User: The target is the ribonuclease P protein component from Thermodesulfobacteriota.

Target sequence: MKKEGLSSKERLRKDEEFQAVFREGKKVWIDAILLIIYKPNDFNYRRLGIIVSKKIKKATQRNRVKRLIREFFRRNKDLFPENCDIIIIPHPNLLNFKYRDFVGVVKEKLLSLRKIETSSHDKKIDN

Starting minibinder: QLKLNKKVARSAVAELKKLEAETKALGYEDTAEAASIGTFLLVDYIDMPDALLDKAQKEDDVVYRSIGEFGLQIYEEVRAEVAKIRAARQ

Predicted complex (target, then binder):
Amino acid sequence: MKKEGLSSKERLRKDEEFQAVFREGKKVWIDAILLIIYKPNDFNYRRLGIIVSKKIKKATQRNRVKRLIREFFRRNKDLFPENCDIIIIPHPNLLNFKYRDFVGVVKEKLLSLRKIETSSHDKKIDN
Amino acid sequence: QLKLNKKVARSAVAELKKLEAETKALGYEDTAEAASIGTFLLVDYIDMPDALLDKAQKEDDVVYRSIGEFGLQIYEEVRAEVAKIRAARQ
Repeated sequence: MKKEGLSSKERLRKDEEFQAVFREGKKVWIDAILLIIYKPNDFNYRRLGIIVSKKIKKATQRNRVKRLIREFFRRNKDLFPENCDIIIIPHPNLLNFKYRDFVGVVKEKLLSLRKIETSSHDKKIDN
Repeated sequence: QLKLNKKVARSAVAELKKLEAETKALGYEDTAEAASIGTFLLVDYIDMPDALLDKAQKEDDVVYRSIGEFGLQIYEEVRAEVAKIRAARQ
């Protein structure tokens, strides 16, 4: 069970860590499925924070959403910017998607962003 | 500079919905998307029970104050962008 989760160093924990990402991070909105916010860090690894909307009221559903996002992140780390602190905020509509459809849409968006950065000069645009 | 509370958040959500509609109609899709994100974050803050905001300081819950503040930051950015859009159309 535990080796497939994120290690403790790979998790955002402190309020100031989250606030730094909110304040300075780049935003990626994925079709009302989730919001990704990311900011370069000074480590050689990614750190992940997951914030689940209180509109998802059942604890079992909230835990399921967190598990899905952690598993997706763990299996697809290469799609996320390297050496970044990353916050993922799932939209409540995520529960209405079949898992494979959600994964496909998110991967497509992240791959598209990587292709733009690879084929052009590195630019930092929040819009 | 606005200080976050639920009254401010509800007012910001009402304005963001109007600004989203305006910017979408004008073709400013990035600004409309930002308005949608701000609404999403601020509504989540508004729906949090006050007692939970004061007491629930778990890993995920610690950042709900930060979500509302981030939503308010986006609201202020959207307002500024719309002001630029309106000025450019004069």

All structures and binding effects here are computed, not measured.

Binder Glu33 rests on target Trp29, and binder Asp47 forms a salt bridge with target Lys55. Does E33K+D47E gain or lose affinity compared with the start?

Advisor: It loses predicted affinity, and no reliable pose emerges. An added lysine may suit this basic target poorly, though neither edit is isolated. The start stays best.

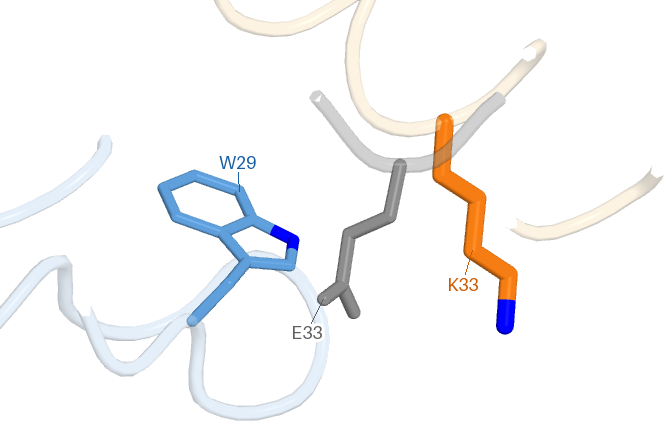
E33K near target Trp29, with the old side chain gray, the new one orange and target residues blue. Only one of the repeated predictions is pictured each time, with dashes for its possible hydrogen bonds; the text counts only contacts that most of the models share.

User: Binder Asp44 touches and hydrogen-bonds to target Ser53. Does D44E make the association less stable?

Advisor: No, the modelled association becomes more stable. Glu44 keeps those contacts and adds a salt bridge to target Lys55, probably through its longer reach. D44E carries forward.

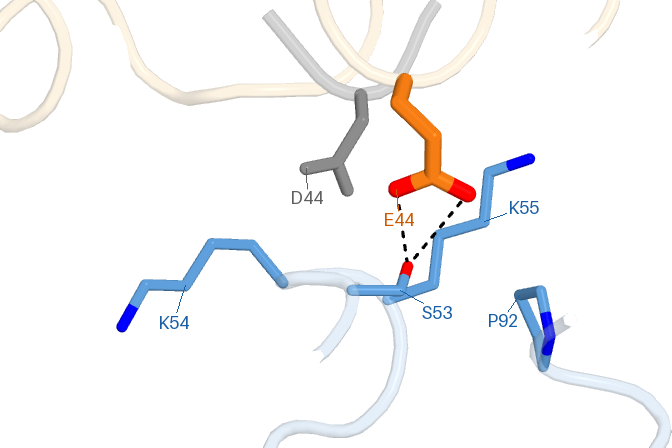
D44E beside target Ser53, Lys54 and Lys55.

User: Binder Glu33 and Phe40 touch target Trp29, and Phe40 also meets target Ile89 and His91. True or false: E33N+F40M would cost binding.

Advisor: True, much predicted binding is lost, and the pose is uncertain. Removing the aromatic ring may be responsible, but the edits come together.

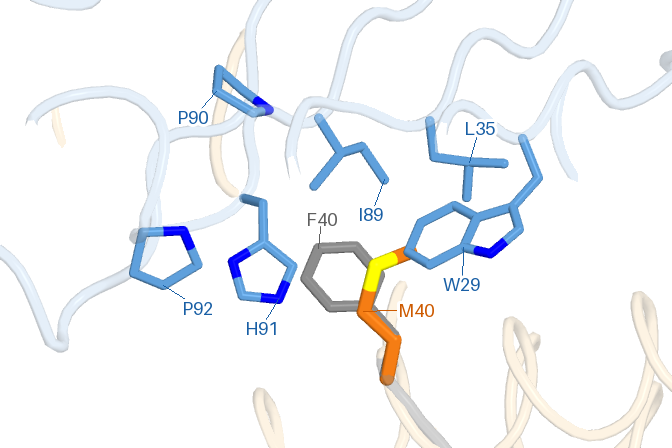
F40M laid onto the earlier pose, near target Trp29, Ile89 and His91.

User: F40Y+L41I changes that same phenylalanine and binder Leu41, which touches target Leu35. Does affinity rise or fall?

Advisor: Predicted affinity falls. Ile41 still meets target Leu35, and Tyr40 keeps target Trp29 and His91 but loses Ile89. The hydroxyl or isoleucine's branching may disturb the nonpolar fit.

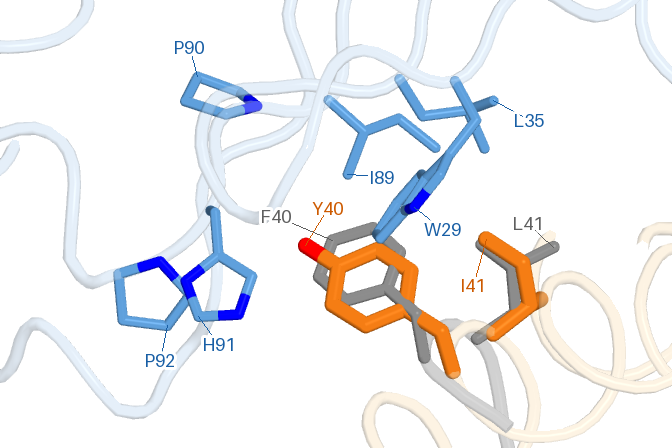
F40Y+L41I near target Trp29, Leu35, Ile89 and His91.

User: Binder Glu33 lies against target Trp29, and binder Ser66 against target Phe22. Does E33W+S66L destabilize the association?

Advisor: Yes, it is predicted to be far less stable, with no dependable pose. Either larger side chain could crowd the interface.

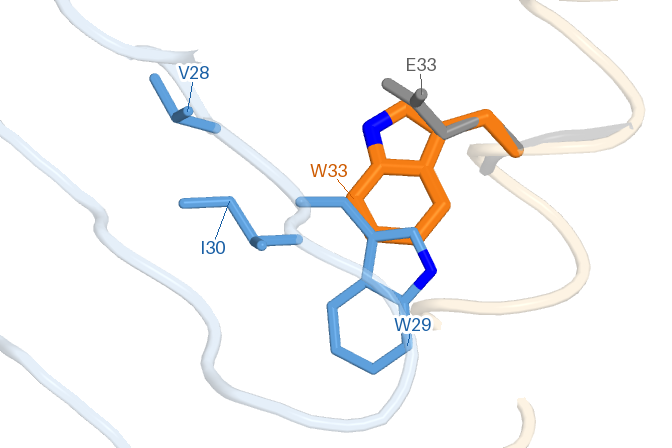
E33W laid onto the earlier pose, near target Val28, Trp29 and Ile30.

User: Binder Ile37, on helix 2, contacts target Lys27, Trp29 and Leu35. True or false: I37H would cost binding.

Advisor: True, predicted binding drops sharply, and the binder cannot be placed with confidence. With these neighbours and this seating on the target, a polar ring may be unable to replace isoleucine's packing.

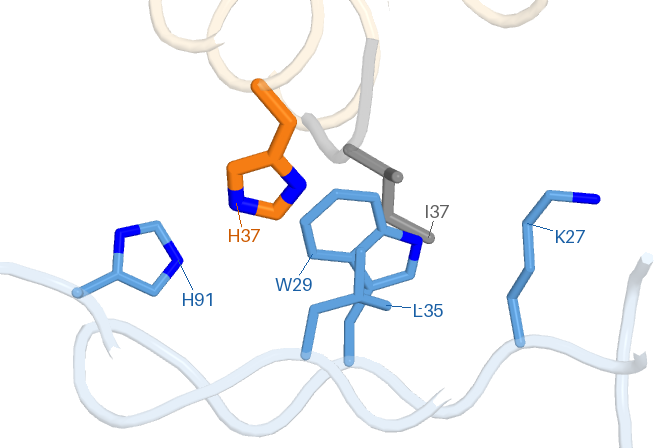
I37H among target Lys27, Trp29, Leu35 and His91.

User: Binder Glu33 touches target Trp29, while binder loop residue Asp61 has no lasting contact. Does E33N+D61G gain or lose affinity against the best design so far?

Advisor: It gains a great deal of predicted affinity, and the pose shifts. Asn33 touches target Asp31 and hydrogen-bonds to its backbone, while Gly61 bonds backbone to backbone with target Asp15. Glycine's flexibility may let the loop approach, though neither edit can claim the gain alone. Both carry forward.

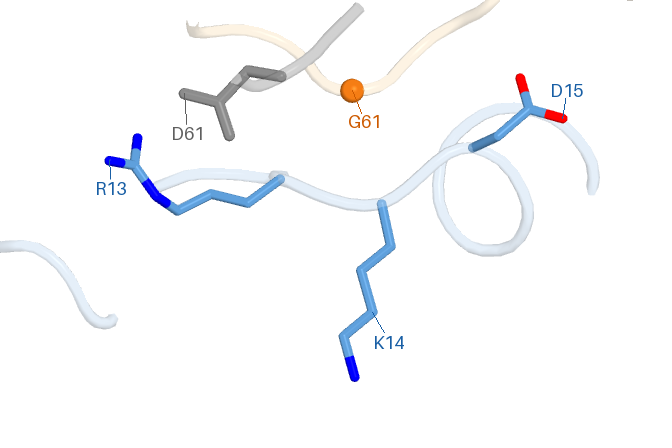
D61G near target Arg13, Lys14 and Asp15, with the old binder laid onto the new pose.

User: On helix 3, binder Phe70 contacts the target's Phe22, Lys27, Leu35, Ile37 and Ile89, and binder Ile74 meets target Trp29. Does F70M+I74V make the association less stable?

Advisor: Yes, far less stable in the prediction. The pose moves, Met70 lacks the contacts with target Leu35 and Ile89, and Val74 meets target Lys27 instead. The smaller side chains probably underfill this hydrophobic patch.

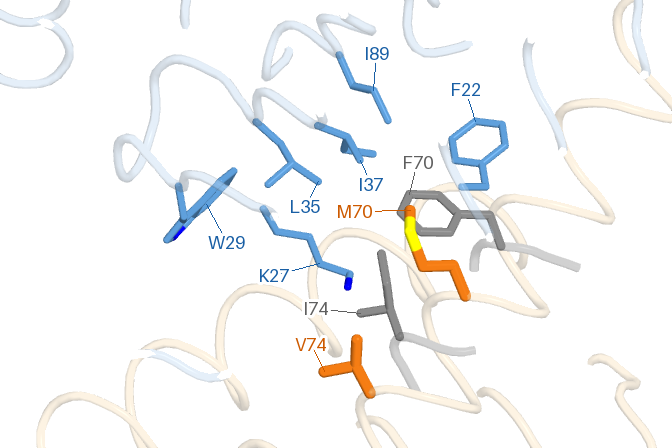
F70M+I74V against target Phe22, Lys27, Trp29 and Leu35.

User: Binder Ala34 touches target Trp29, and binder Ser36 hydrogen-bonds to target His91. True or false: A34D+S36Y would cost binding.

Advisor: False; predicted binding is about the same. Asp34 forms a salt bridge with target Lys27, and Tyr36 bonds to target His91 and touches Trp29. Binder Asn33 loses target Asp31, perhaps offsetting these additions. Neither edit is kept.

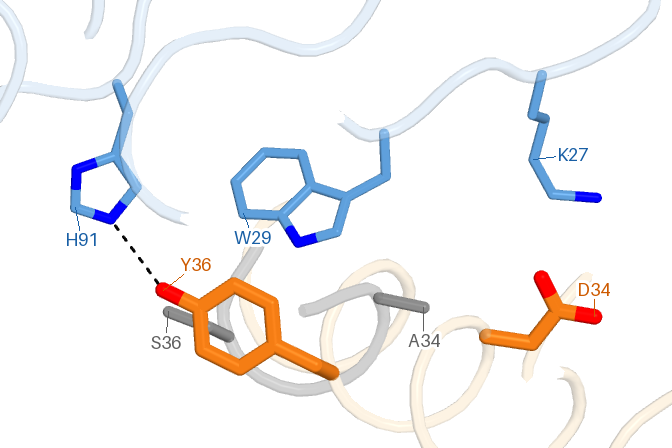
A34D+S36Y near target Lys27, Trp29 and His91.

User: Binder Val62 sits against target Phe18, and binder Tyr64 against target Lys54. Explain whether V62N+Y64Q gains or loses affinity.

Advisor: It loses much of its predicted affinity and has no trustworthy pose. Polar amides are probably poor substitutes for surfaces that cover a phenyl ring and lysine's hydrocarbon stem.

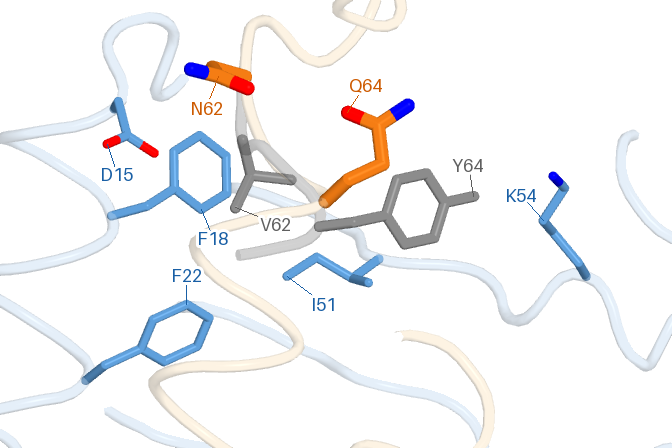
V62N+Y64Q near target Phe18, Ile51 and Lys54.

User: Binder Asp60 touches target Phe18, and binder Gly61 has its backbone bond to target Asp15. Does D60F+G61N destabilize the association?

Advisor: Yes, the computed association is much less stable. The binder shifts, and neither new residue holds a steady target contact. The loop's shape may depend on aspartate, glycine or both.

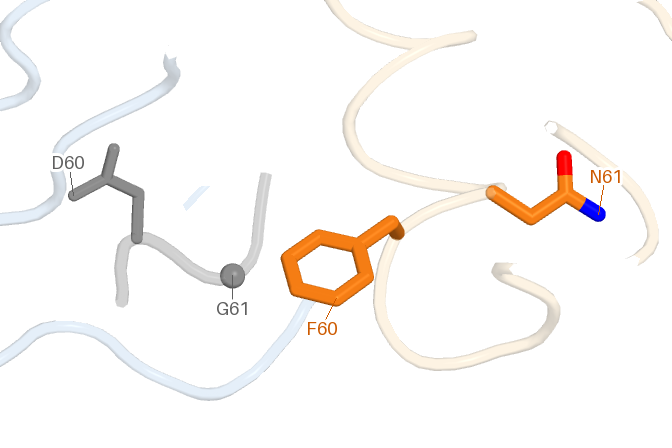
D60F+G61N, with the old binder laid onto the new pose.

User: True or false: D60A alone, trimming the side chain beside target Phe18, would cost binding.

Advisor: True, the predicted loss is large, and no clear pose remains. Binder Asp60 therefore seems important in itself, perhaps for loop shape or for its charge near a basic surface. Its packing contact alone does not explain the loss.

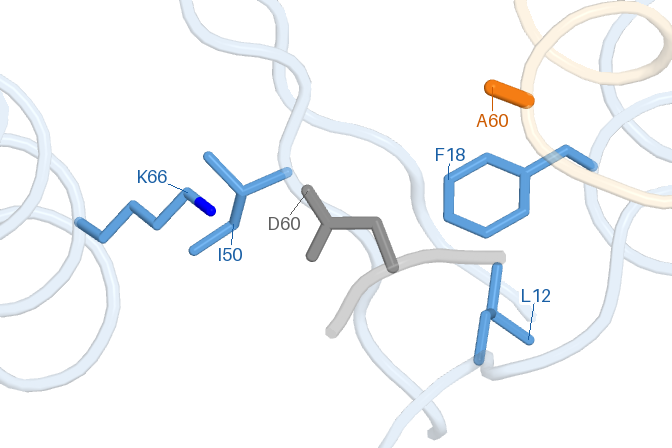
D60A laid onto the earlier pose, near target Phe18 and Lys66.

User: Binder Asn33 bonds to the backbone of target Asp31, and binder Glu44 to target Ser53 and the Lys54 backbone. Does N33H+E44W gain or lose affinity?

Advisor: Predicted affinity falls steeply. His33 touches target Asp31 and Ala32, and Trp44 lies along target Ile51 through Lys54, but the hydrogen bonds at both positions disappear. Broader packing apparently cannot replace them.

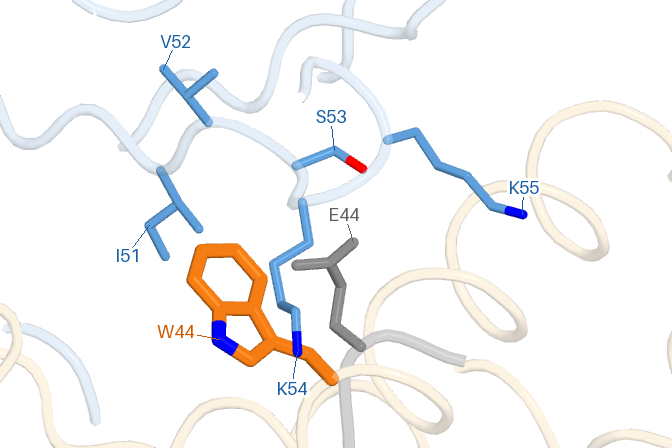
E44W beside target Ile51, Val52, Ser53 and Lys54.

User: Binder Gly61 bonds to target Asp15, and binder Phe70 fills the patch around target Phe22 and Leu35. Does G61R+F70Q make the association less stable?

Advisor: Yes, it is modelled as far less stable. In an altered pose, Arg61 finds no steady partner, and Gln70 keeps only target Phe22 and Lys27. Lost loop flexibility and lost hydrophobic burial could both contribute.

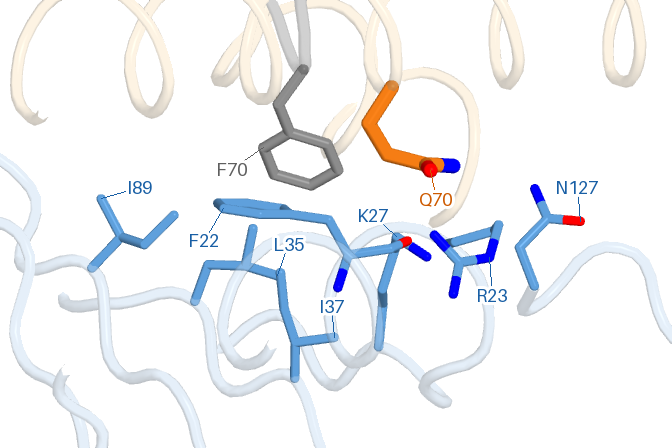
F70Q near target Phe22, Lys27, Leu35 and Ile37.

User: Binder Asn33 bonds to target Asp31, and binder Ile37 rests on target Trp29 and Leu35. True or false: N33L+I37H would cost binding.

Advisor: False; it gains predicted binding. Leu33 covers target Trp29 and Asp31. His37 nestles among target Trp29, Leu34, Leu35 and His91, hydrogen-bonding to His91 and the Asp31 backbone. I37H alone fares badly in the earlier design, so histidine probably needs the shifted pose, the neighbouring leucine or both to satisfy its polar ring. Both edits carry forward.

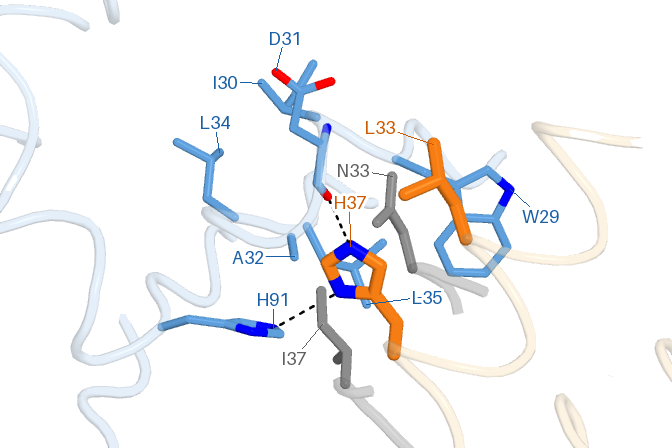
N33L+I37H among target Trp29, Asp31, Leu35 and His91.

User: Binder Ile74 touches target Lys27 and Trp29, and binder Glu77 forms a salt bridge with that lysine. Does I74M+E77R gain or lose affinity?

Advisor: It suffers a large predicted loss. Met74 keeps both contacts, while Arg77 touches target Asp126 but puts positive charge beside target Lys27. Binder His37 also loses its hydrogen bonds. Repulsion is a plausible cause, though not an isolated one.

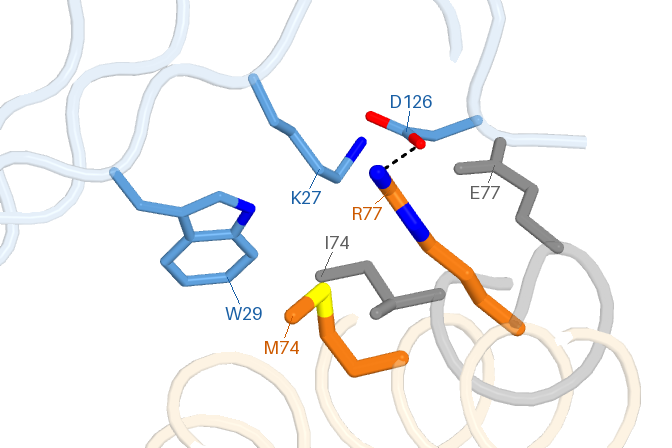
I74M+E77R near target Lys27, Trp29 and Asp126.

User: Binder Leu41 only grazes target Leu35 and Ile89, while binder Phe70 presses on target Phe22, Lys27, Leu35 and Ile37. Does L41F+F70W destabilize the association?

Advisor: Yes, predicted stability drops greatly, leaving the pose unresolved. The larger rings may overfill the space around target Leu35. Neither edit is kept.

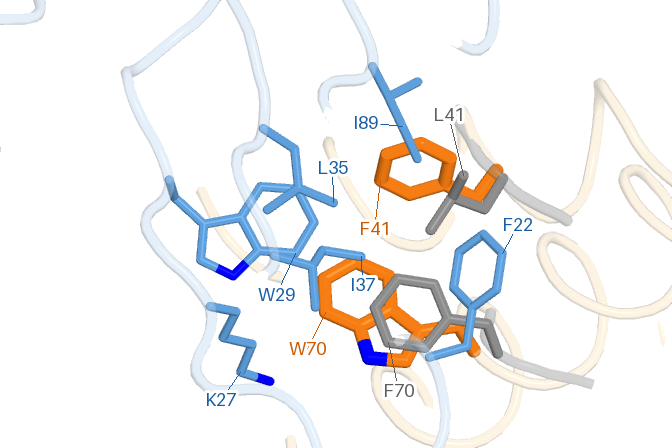
L41F+F70W near target Phe22, Leu35, Ile37 and Ile89.

User: Which design is best overall?

Advisor: The one carrying E33L+I37H+D44E+D61G, which has a confidently modelled interface and is predicted to bind far better than the start.

Its sequence: QLKLNKKVARSAVAELKKLEAETKALGYEDTALAASHGTFLLVEYIDMPDALLDKAQKEDGVVYRSIGEFGLQIYEEVRAEVAKIRAARQ

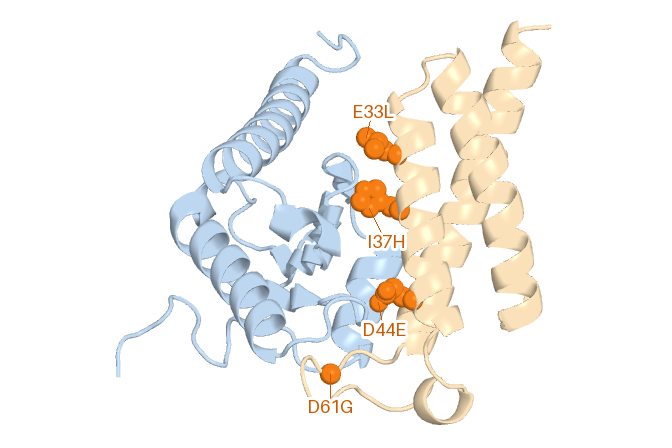
The whole final complex, with the target pale blue, the binder pale orange and side chains that differ from the start as orange spheres.

User: What does this target want from a binder?

Advisor: The predictions favor a closely fitted hydrophobic centre with acidic edges. Binder Phe70 covers target Phe22, Leu35 and Ile37, binder Leu33, Ala34 and Ile74 gather around target Trp29, and binder Phe40 meets target His91 and Pro92. Binder His37 adds hydrogen bonds, but is favored only in the design that also has Leu33 and Gly61.

At the edges, the binder's Glu44 and Asp47 pair with target Lys55, its Glu59 with target Arg62 and Lys66, and its Glu77 with target Lys27. The binder loop does best with Asp60, a flexible Gly61 and a nonpolar Val62, followed by aromatic Tyr64.

The predictions disfavor removing binder Asp60 and, on the less certain evidence of paired edits, replacing Phe40 or Phe70, trading Glu44's hydrogen bonds for bulk, or placing positive charge at binder positions 33, 61 or 77.